# Changing a nanobody residue by residue against a Roadblock/LAMTOR2 domain

The target is a Roadblock/LAMTOR2 domain-containing protein from a Myxococcales bacterium.

Target sequence: MTTHDRRQHRSDDPLVALHYQLATARARENLDAMVLADGSGIVVAGAGSWAVCEEIAAYAPLLAESDPAPVSTRISELRDAVLVQPLAYSDGPVFLCARGEASHAAIASTAEGIVRILRAA

Starting nanobody, numbered sequentially along the chain: QVQLQESGGGLVQAGGSLRLSCAASGSLSGLLRMGWYRQAPGKQRELVAAIGSSGFTLYANSVKGRFTISRDNAANTVYLQMNSLKPEDTAVYYCNVIIRRDLLRHSDYWGQGTQVTVSS

Structure prediction before any mutation:
């Protein structure tokens, strides 16, 4: 723990901390969007255009399903463009979503940060 | 506390139009989504349309191209313009709002419903 680091961007407000984590990851990976969504398809936090974040979140539970039954052209396009990683969290399903060419390592690292914020909240 | 005031339902001939409105009031901090659901006799309640804070919209496939959802954020009011109505659109239409309560929890609020009846 670096108690003298005045440039630490983490906030005491968990929602602000989540937004910052996603924005930092989006910028570092040069992504179109990065979104944390809940099981009801609601944006918890996001970086990128808010309209894009809301769309990704609305479809995230469906996109996370392992059975890729084709249901519509739009869903197929989103499945090709969006990487969805379900997160292990006790209060219900949560999905970390990235639009763009994100590395799996970057997604995993971001997921670890997200889970840490959620557990502290 | 959140209160929802619905209006605009009624009886209309097939091919006609109706406009539903729903004004939300009360403790609306954290308002995430507004929308309309419907329930026909003997069927489960289904999503008709929803609109998020960004203006992003969702529609049931059965209403795409005929119904338009819109929202006046200053008045916290959601509208559903229903054109080219069909008898199968007959249902009770419910206004719904979703408000963030906690980081991963939100509350759903529902109107009392308004009847839409489309005659052949």
């Amino acid at each position: 723990m670096t108690t003298h680091d005045r440039r630490q961007h983490r906030s005491d407000d968990p929602l602000v901390a989540l937004h910052y984590q996603l924005a930092t990851a989006r910028a570092r990976e040069n992504l179109d969007a990065m979104v944390l969504a809940d099981g009801s398809g609601i944006v918890v936090a996001g970086a990128g255009s808010w309209a894009v974040c809301e769309e990704i979140a609305a479809y995230a539970p469906l996109l996370a399903e392992s059975d890729p039954a084709p249901v519509s052209t739009r869903i197929s396009e989103l499945r090709d463009a969006v990487l969805v990683q379900p997160l292990a969290y006790s209060d219900g399903p949560v999905f970390l979503c990235a639009r763009g060419e994100a590395s799996h390592a970057a997604i995993a690292s971001t997921a670890e940060g997200i889970v840490r914020i959620l557990r502290a909240a | 506390q959140v209160q929802l005031q619905e209006s605009g339902g009624g009886l209309v001939q097939a091919g006609g139009s109706l406009r539903l409105s729903c004004a939300a009031s009360g403790s609306l901090s954290g308002l995430l989504r507004m929308g309309w659901y419907r329930q026909a006799p003997g069927k489960q309640r289904e999503l008709v349309a929803a609109i998020g804070s960004s203006g992003f919209t969702l529609y049931a496939n059965s209403v795409k191209g005929r119904f338009t959802i819109s929202r006046d954020n200053a008045a916290n009011t959601v509208y559903l313009q229903m054109n080219s109505l069909k008898p199968e659109d007959t249902a009770v239409y419910y206004c719904n709002v979703i408000i963030r309560r906690d980081l991963l929890r939100h509350s759903d609020y529902w109107g009392q419903g308004t009847q839409v009846t489309v005659s052949s």

However plausible they look, all structures and binding effects here are predictions, not measurements.

## Trial 1: R100V

The binder's Arg100, in CDR3, hydrogen-bonds to the backbone of target Val43 and Val44. Assume R100V is introduced. Is binding predicted to drop?

Yes, steeply, and no reliable binding arrangement emerges. Valine's short side chain has no hydrogen-bond donor, so the loop probably loses an anchor. The starting design remains the incumbent, the best so far.

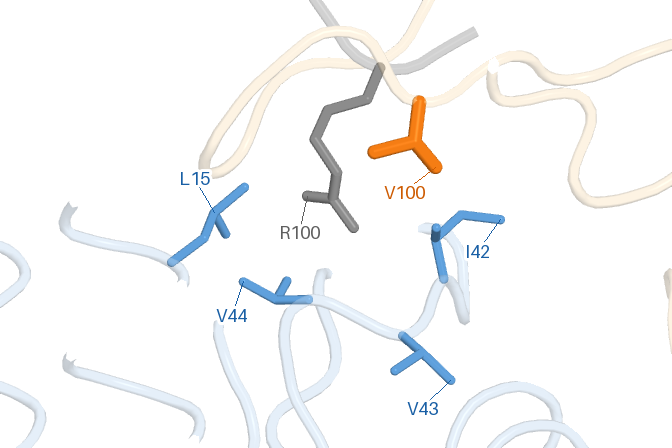
R100V near target Val43 and Val44, with the old side chain gray, the new one orange and target residues blue. Only one of the repeated predictions is pictured each time, with dashes for its possible hydrogen bonds; the text follows the consensus of the predictions, so the two can differ.

## Trial 2: R33M

In CDR1, the binder's Arg33 hydrogen-bonds to the backbone of target Gly41 and rests against target Ile42. Were the binder to carry R33M, how would it fare against the incumbent?

Likely far worse, and its position on the target becomes uncertain. Methionine keeps a long, flexible chain, which suggests that the missing ingredient is arginine's charged, hydrogen-bonding tip.

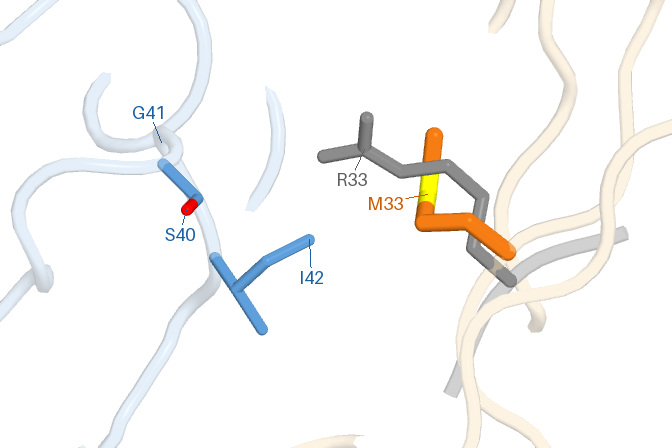
R33M beside target Ser40, Gly41 and Ile42.

## Trial 3: F56Y

The binder's Phe56, in CDR2, lies against Glu54, Glu55 and Ala58 of a target helix. Does F56Y make the association less stable?

Yes, much less in the prediction, which yields no trustworthy complex. Tyrosine adds only a hydroxyl, which may crowd the site or be buried without a partner.

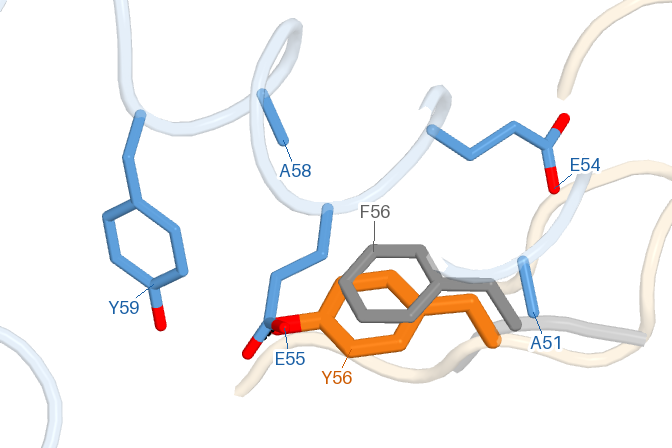
F56Y beside target Glu54, Glu55 and Ala58.

## Trial 4: R100N

R100N puts a small amide in place of the binder arginine that bonds to the backbone of target Val43 and Val44. Is predicted binding better, or not?

It is worse, and the binder's placement is in doubt. Asparagine can donate hydrogen bonds, perhaps why it suffers less than valine, but it is uncharged and probably too short.

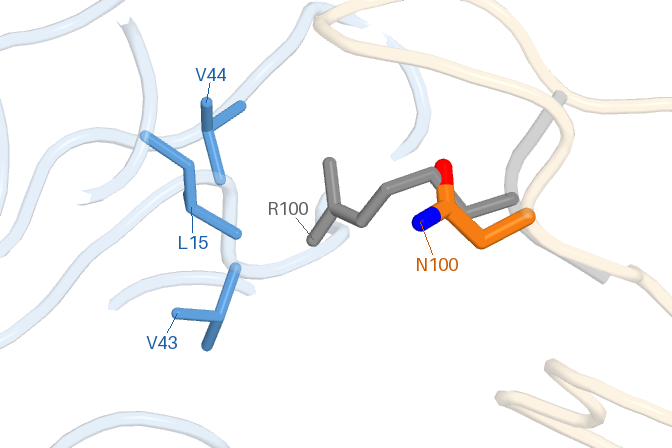
R100N near target Leu15, Val43 and Val44.

## Trial 5: R33S

R33S puts a small hydroxyl side chain where the binder's arginine meets target Gly41 and Ile42. Is this variant going to bind worse?

Yes, far worse by prediction, with no dependable fit. Methionine offers length and serine polarity, yet neither suffices. The position seems to need reach together with a charged or polar tip.

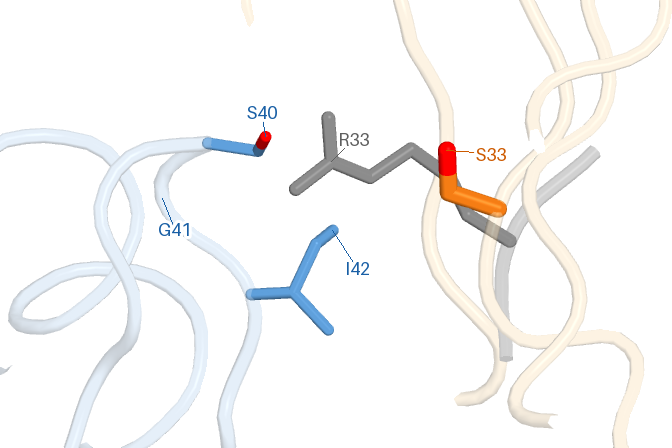
R33S beside target Ser40, Gly41 and Ile42.

## Trial 6: S54D

The binder's Ser54, in CDR2, nestles against target Trp50 and Ala51 and hydrogen-bonds to target Glu54 through both backbone and side chain. Could S54D weaken the interaction?

Yes, it likely weakens it greatly, leaving the complex poorly defined. Aspartate replaces a donor with a negative charge beside the target's glutamate, so repulsion is a reasonable explanation.

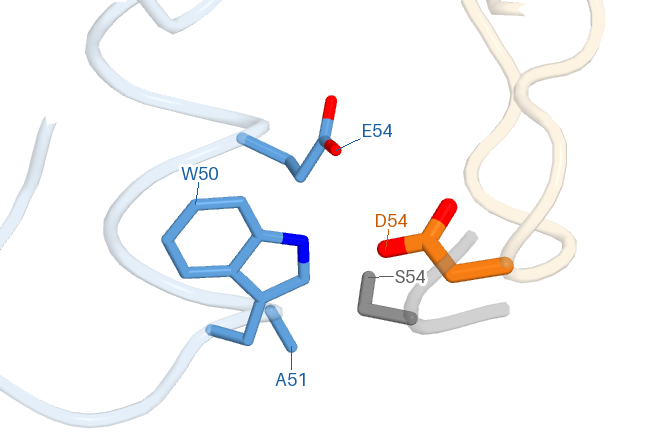
S54D beside target Trp50, Ala51 and Glu54.

## Trial 7: R100K

Assume R100K is introduced, putting lysine where the binder's arginine bonds to the backbone of target Val43 and Val44. Is binding predicted to drop?

No, it is predicted to stay about level. Lysine keeps those bonds, and the binder's His106 gains a hydrogen bond to target Ser40. Set beside valine and asparagine, this suggests that a long, positively charged donor is what counts. With no clear gain, the incumbent keeps arginine.

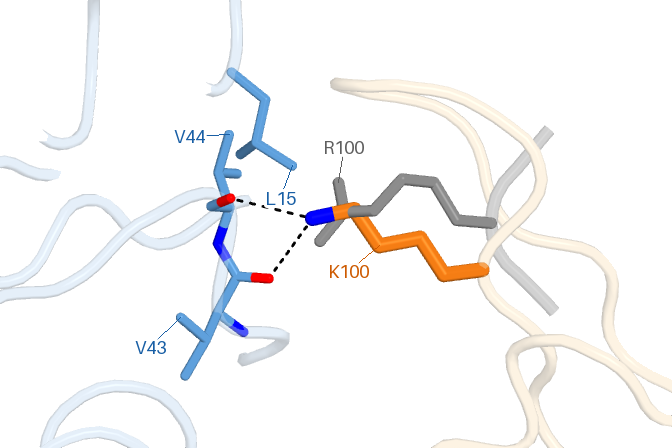
R100K near target Val43 and Val44.

## Trial 8: S53T

The binder's Ser53, in CDR2, hydrogen-bonds to target Trp50 and, through its backbone, to target Glu54. Were the binder to carry S53T, how would it compare with the incumbent?

Likely better, and this variant becomes the incumbent. Threonine makes the same bonds, so the contacts do not explain the gain. Its branched side chain may hold the hydroxyl and the loop more steadily.

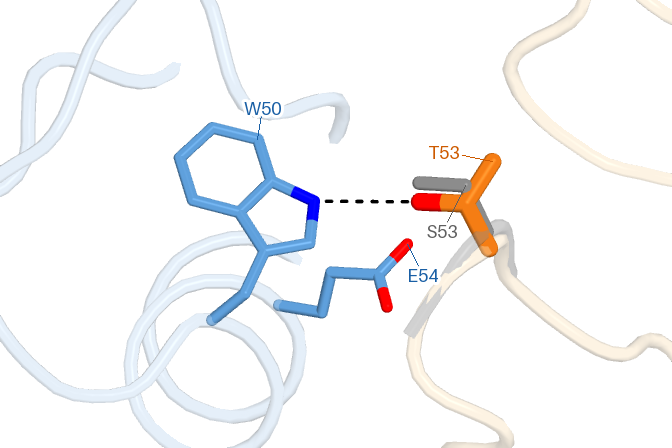
S53T beside target Trp50 and Glu54.

## Trial 9: T53G

T53G removes the side chain with which the binder's new Thr53 bonds to target Trp50. Does the association become less stable?

Yes, the computed association is less stable. The backbone bond to target Glu54 survives, but the bond to Trp50 goes, and the binder's Leu58 loses touch with target Ala58. The hydroxyl shared by serine and threonine appears useful, and glycine may also loosen CDR2. Threonine stays.

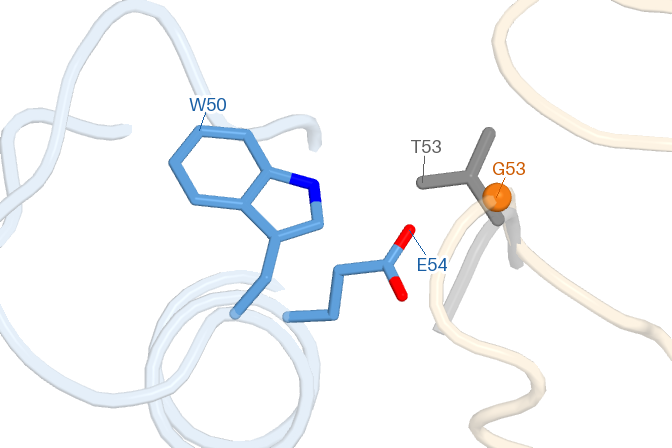
T53G beside target Trp50 and Glu54.

## Trial 10: L103D

In the incumbent, CDR3's Leu103 sits among target Pro14, Leu15, Leu18, Val44 and Leu118. Is predicted binding better after L103D, or not?

It is far worse, and no convincing complex forms in the prediction. These target residues are all nonpolar, so aspartate would probably have to shed its water with nothing to compensate its charge.

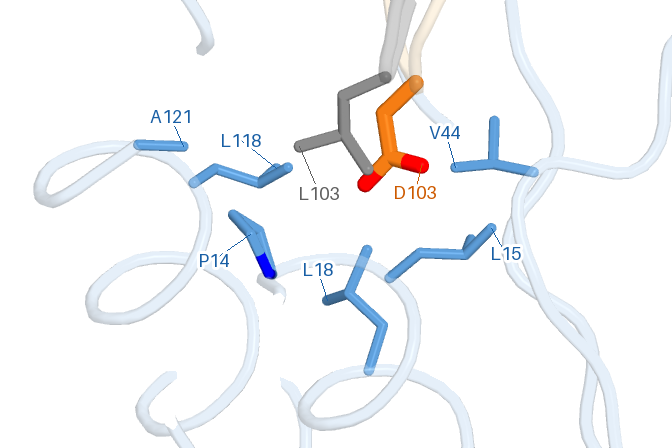
L103D laid onto the earlier design's pose, near target Pro14, Leu15, Leu18, Val44 and Leu118.

## Trial 11: S107T

The binder's Ser107, in CDR3, has no lasting contact with the target. Is the S107T variant going to bind worse?

No, it is predicted to bind better, and it becomes the incumbent, carrying both S53T and S107T. Threonine makes no steady contact either, so the interface offers no direct explanation. An effect on the shape of CDR3 is possible.

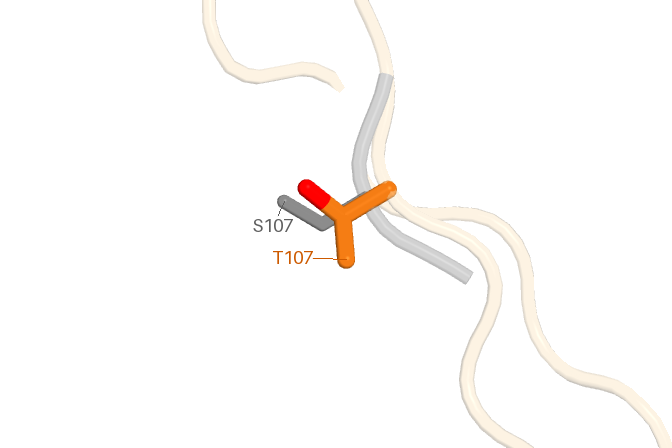
S107T, with no target residue close enough to be drawn.

## Trial 12: L32G

The binder's Leu32, in CDR1, leans on Ile42 in a target loop. Could L32G weaken the interaction?

Yes, the predicted weakening is large. Glycine has no stable contact with the target. Elsewhere, binder Arg33 gains a bond to the backbone of target Ser40, binder Ile98 meets target Ile42, and binder Arg100 settles against target Val44. These additions apparently cannot offset the lost leucine and a more flexible CDR1.

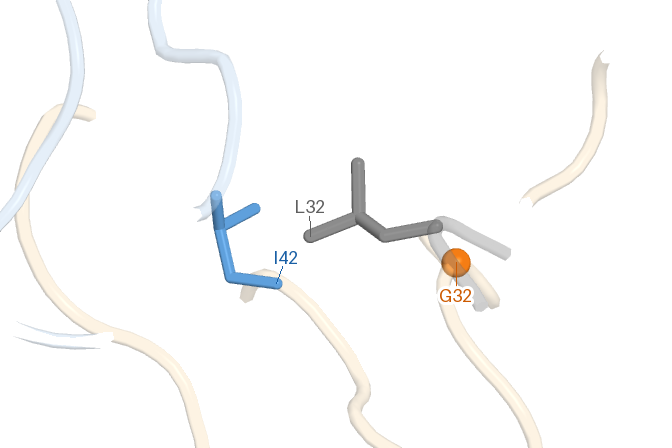
L32G beside target Ile42.

## Trial 13: L32P

Assume L32P is introduced, so that proline replaces the binder leucine resting on target Ile42. Is binding predicted to drop?

Yes, though less severely than with glycine. Proline still touches Ile42, which may soften the loss, but its ring restricts the backbone and CDR3 seems to shift. Binder Arg100 loses its bond to the backbone of target Val44, and binder Leu103 trades target Leu118 for Val44. Leucine stays.

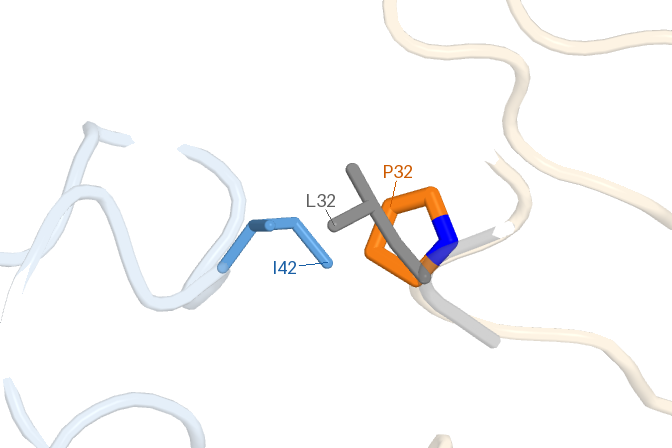
L32P beside target Ile42.

## Trial 14: L58P

The binder's Leu58, in CDR2, covers Ala58 and Tyr59 of a target helix. Were the binder to carry L58P, how would it fare against the incumbent?

Likely much worse. Proline makes no steady target contact. Although binder Thr53 and Ser54 add contacts with target Glu54, binder Arg33 leaves target Ile42, Arg100 loses its bond to target Val44, and Leu103 leaves target Leu118. Such scattered losses suggest that proline distorts the backbone and shifts the whole binder.

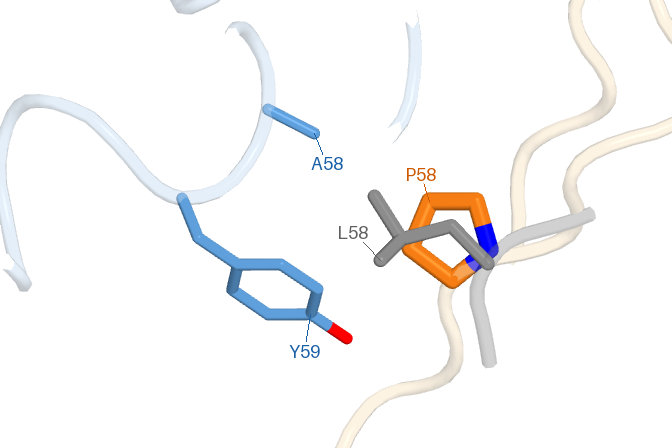
L58P beside target Ala58 and Tyr59.

## Trial 15: L104E

The binder's Leu104, in CDR3, fits against Val44, Tyr89 and Val94 on the target's strands and Leu118 on a helix. Does L104E make the association less stable?

Yes, far less stable as modelled, with no clear binding arrangement. As at position 103, the likely cost is a negative charge forced into a largely hydrophobic site.

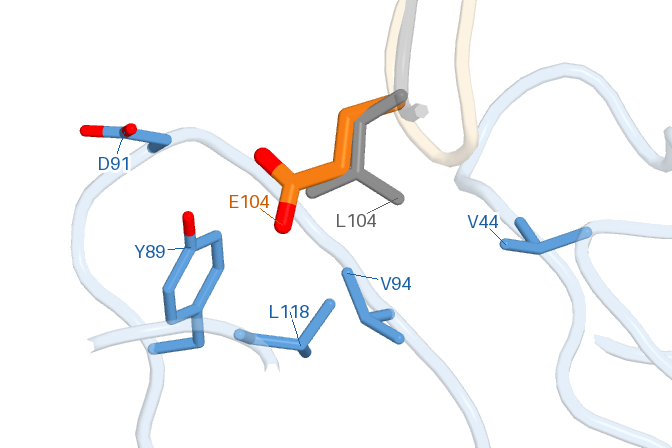
L104E laid onto the earlier design's pose, near target Val44, Tyr89, Asp91, Val94 and Leu118.

## Trial 16: F56N

F56N swaps the binder's ring against target Glu54, Glu55 and Ala58 for a small amide. Is predicted binding better, or not?

It is much worse, and where the binder sits is unresolved. Asparagine probably cannot cover the helix as the ring does. Since tyrosine also fares badly, the site seems to want a large nonpolar surface with no polar tip.

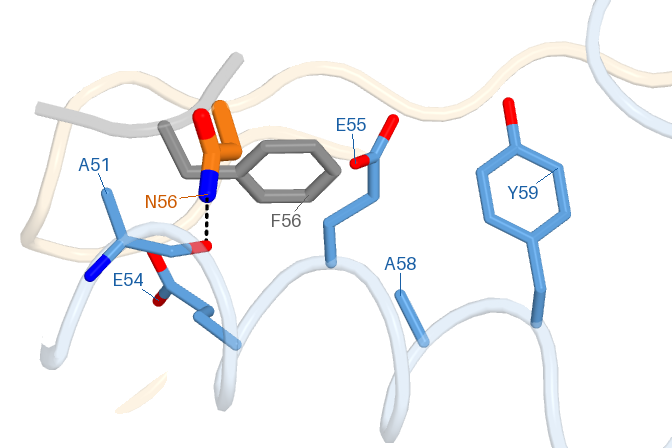
F56N beside target Glu54, Glu55 and Ala58.

## Trial 17: H106K

The binder's His106, in CDR3, hydrogen-bonds to target Asp38 and touches target Ile42. Is the H106K variant going to bind worse?

No, it is predicted to bind better, and it becomes the incumbent. Lysine forms a salt bridge with Asp38, hydrogen-bonds to target Ser40 and keeps the Ile42 contact. Histidine is mostly neutral at physiological pH, so lysine's full positive charge probably suits the aspartate better.

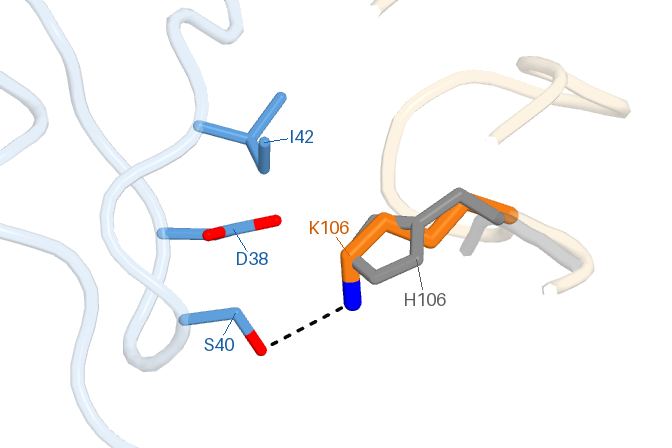
H106K beside target Asp38, Ser40 and Ile42.

## Trial 18: L58Q

In the present incumbent, the binder's Leu58 rests on target Tyr59. Could L58Q weaken the interaction?

Yes, it likely does. Glutamine only grazes target Ala58 and no longer lies against Tyr59. It should spare the backbone in a way proline cannot, but its polar amide seems a poor substitute for leucine against an aromatic ring. Leucine stays.

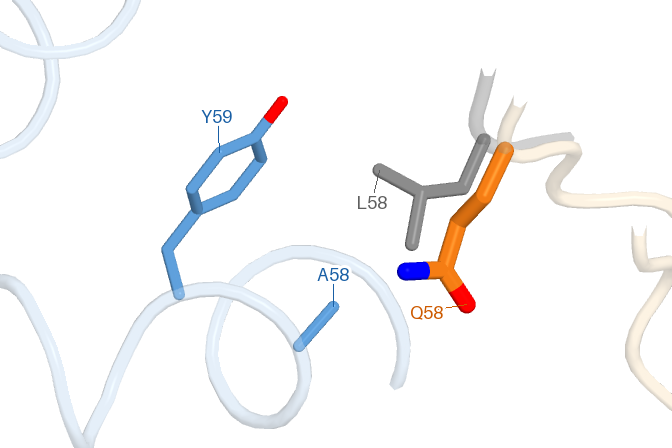
L58Q beside target Ala58 and Tyr59.

## What does this target want from a binder?

The best design carries S53T, S107T and H106K. Its predicted binding is far better than that of the starting nanobody, and its interface is modelled with confidence.

Final sequence: QVQLQESGGGLVQAGGSLRLSCAASGSLSGLLRMGWYRQAPGKQRELVAAIGTSGFTLYANSVKGRFTISRDNAANTVYLQMNSLKPEDTAVYYCNVIIRRDLLRKTDYWGQGTQVTVSS

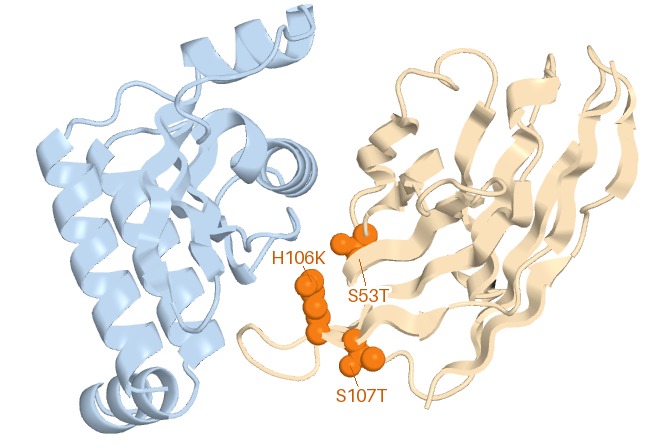
The whole final complex, with the target pale blue, the binder pale orange and the side chains that differ from the start as orange spheres.

In CDR3, the predictions favor leucines at 103 and 104, filling the hydrophobic surface around target Leu15, Leu18, Val44, Tyr89, Val94 and Leu118. They favor arginine or lysine at 100 to reach the backbone of target Val43 and Val44, and lysine at 106 to pair with target Asp38. Threonine is preferred to serine at 107, for reasons the contacts do not reveal.

In CDR1, they favor Leu32 and Arg33 against target Ile42. The final model no longer shows the bond from Arg33 to target Gly41, so the exact role of its charged tip is uncertain.

In CDR2, they favor threonine at 53 to bond with target Trp50, serine at 54 to bond with target Glu54, phenylalanine at 56 to cover the helix, and leucine at 58 against target Tyr59.

The predictions argue against acidic residues at binder positions 54, 103 and 104, uncharged replacements at 33 and 100, and polar groups at 56 and 58. They also disfavor glycine at 32 and 53 and proline at 32 and 58, each of which disturbs contacts beyond its own position.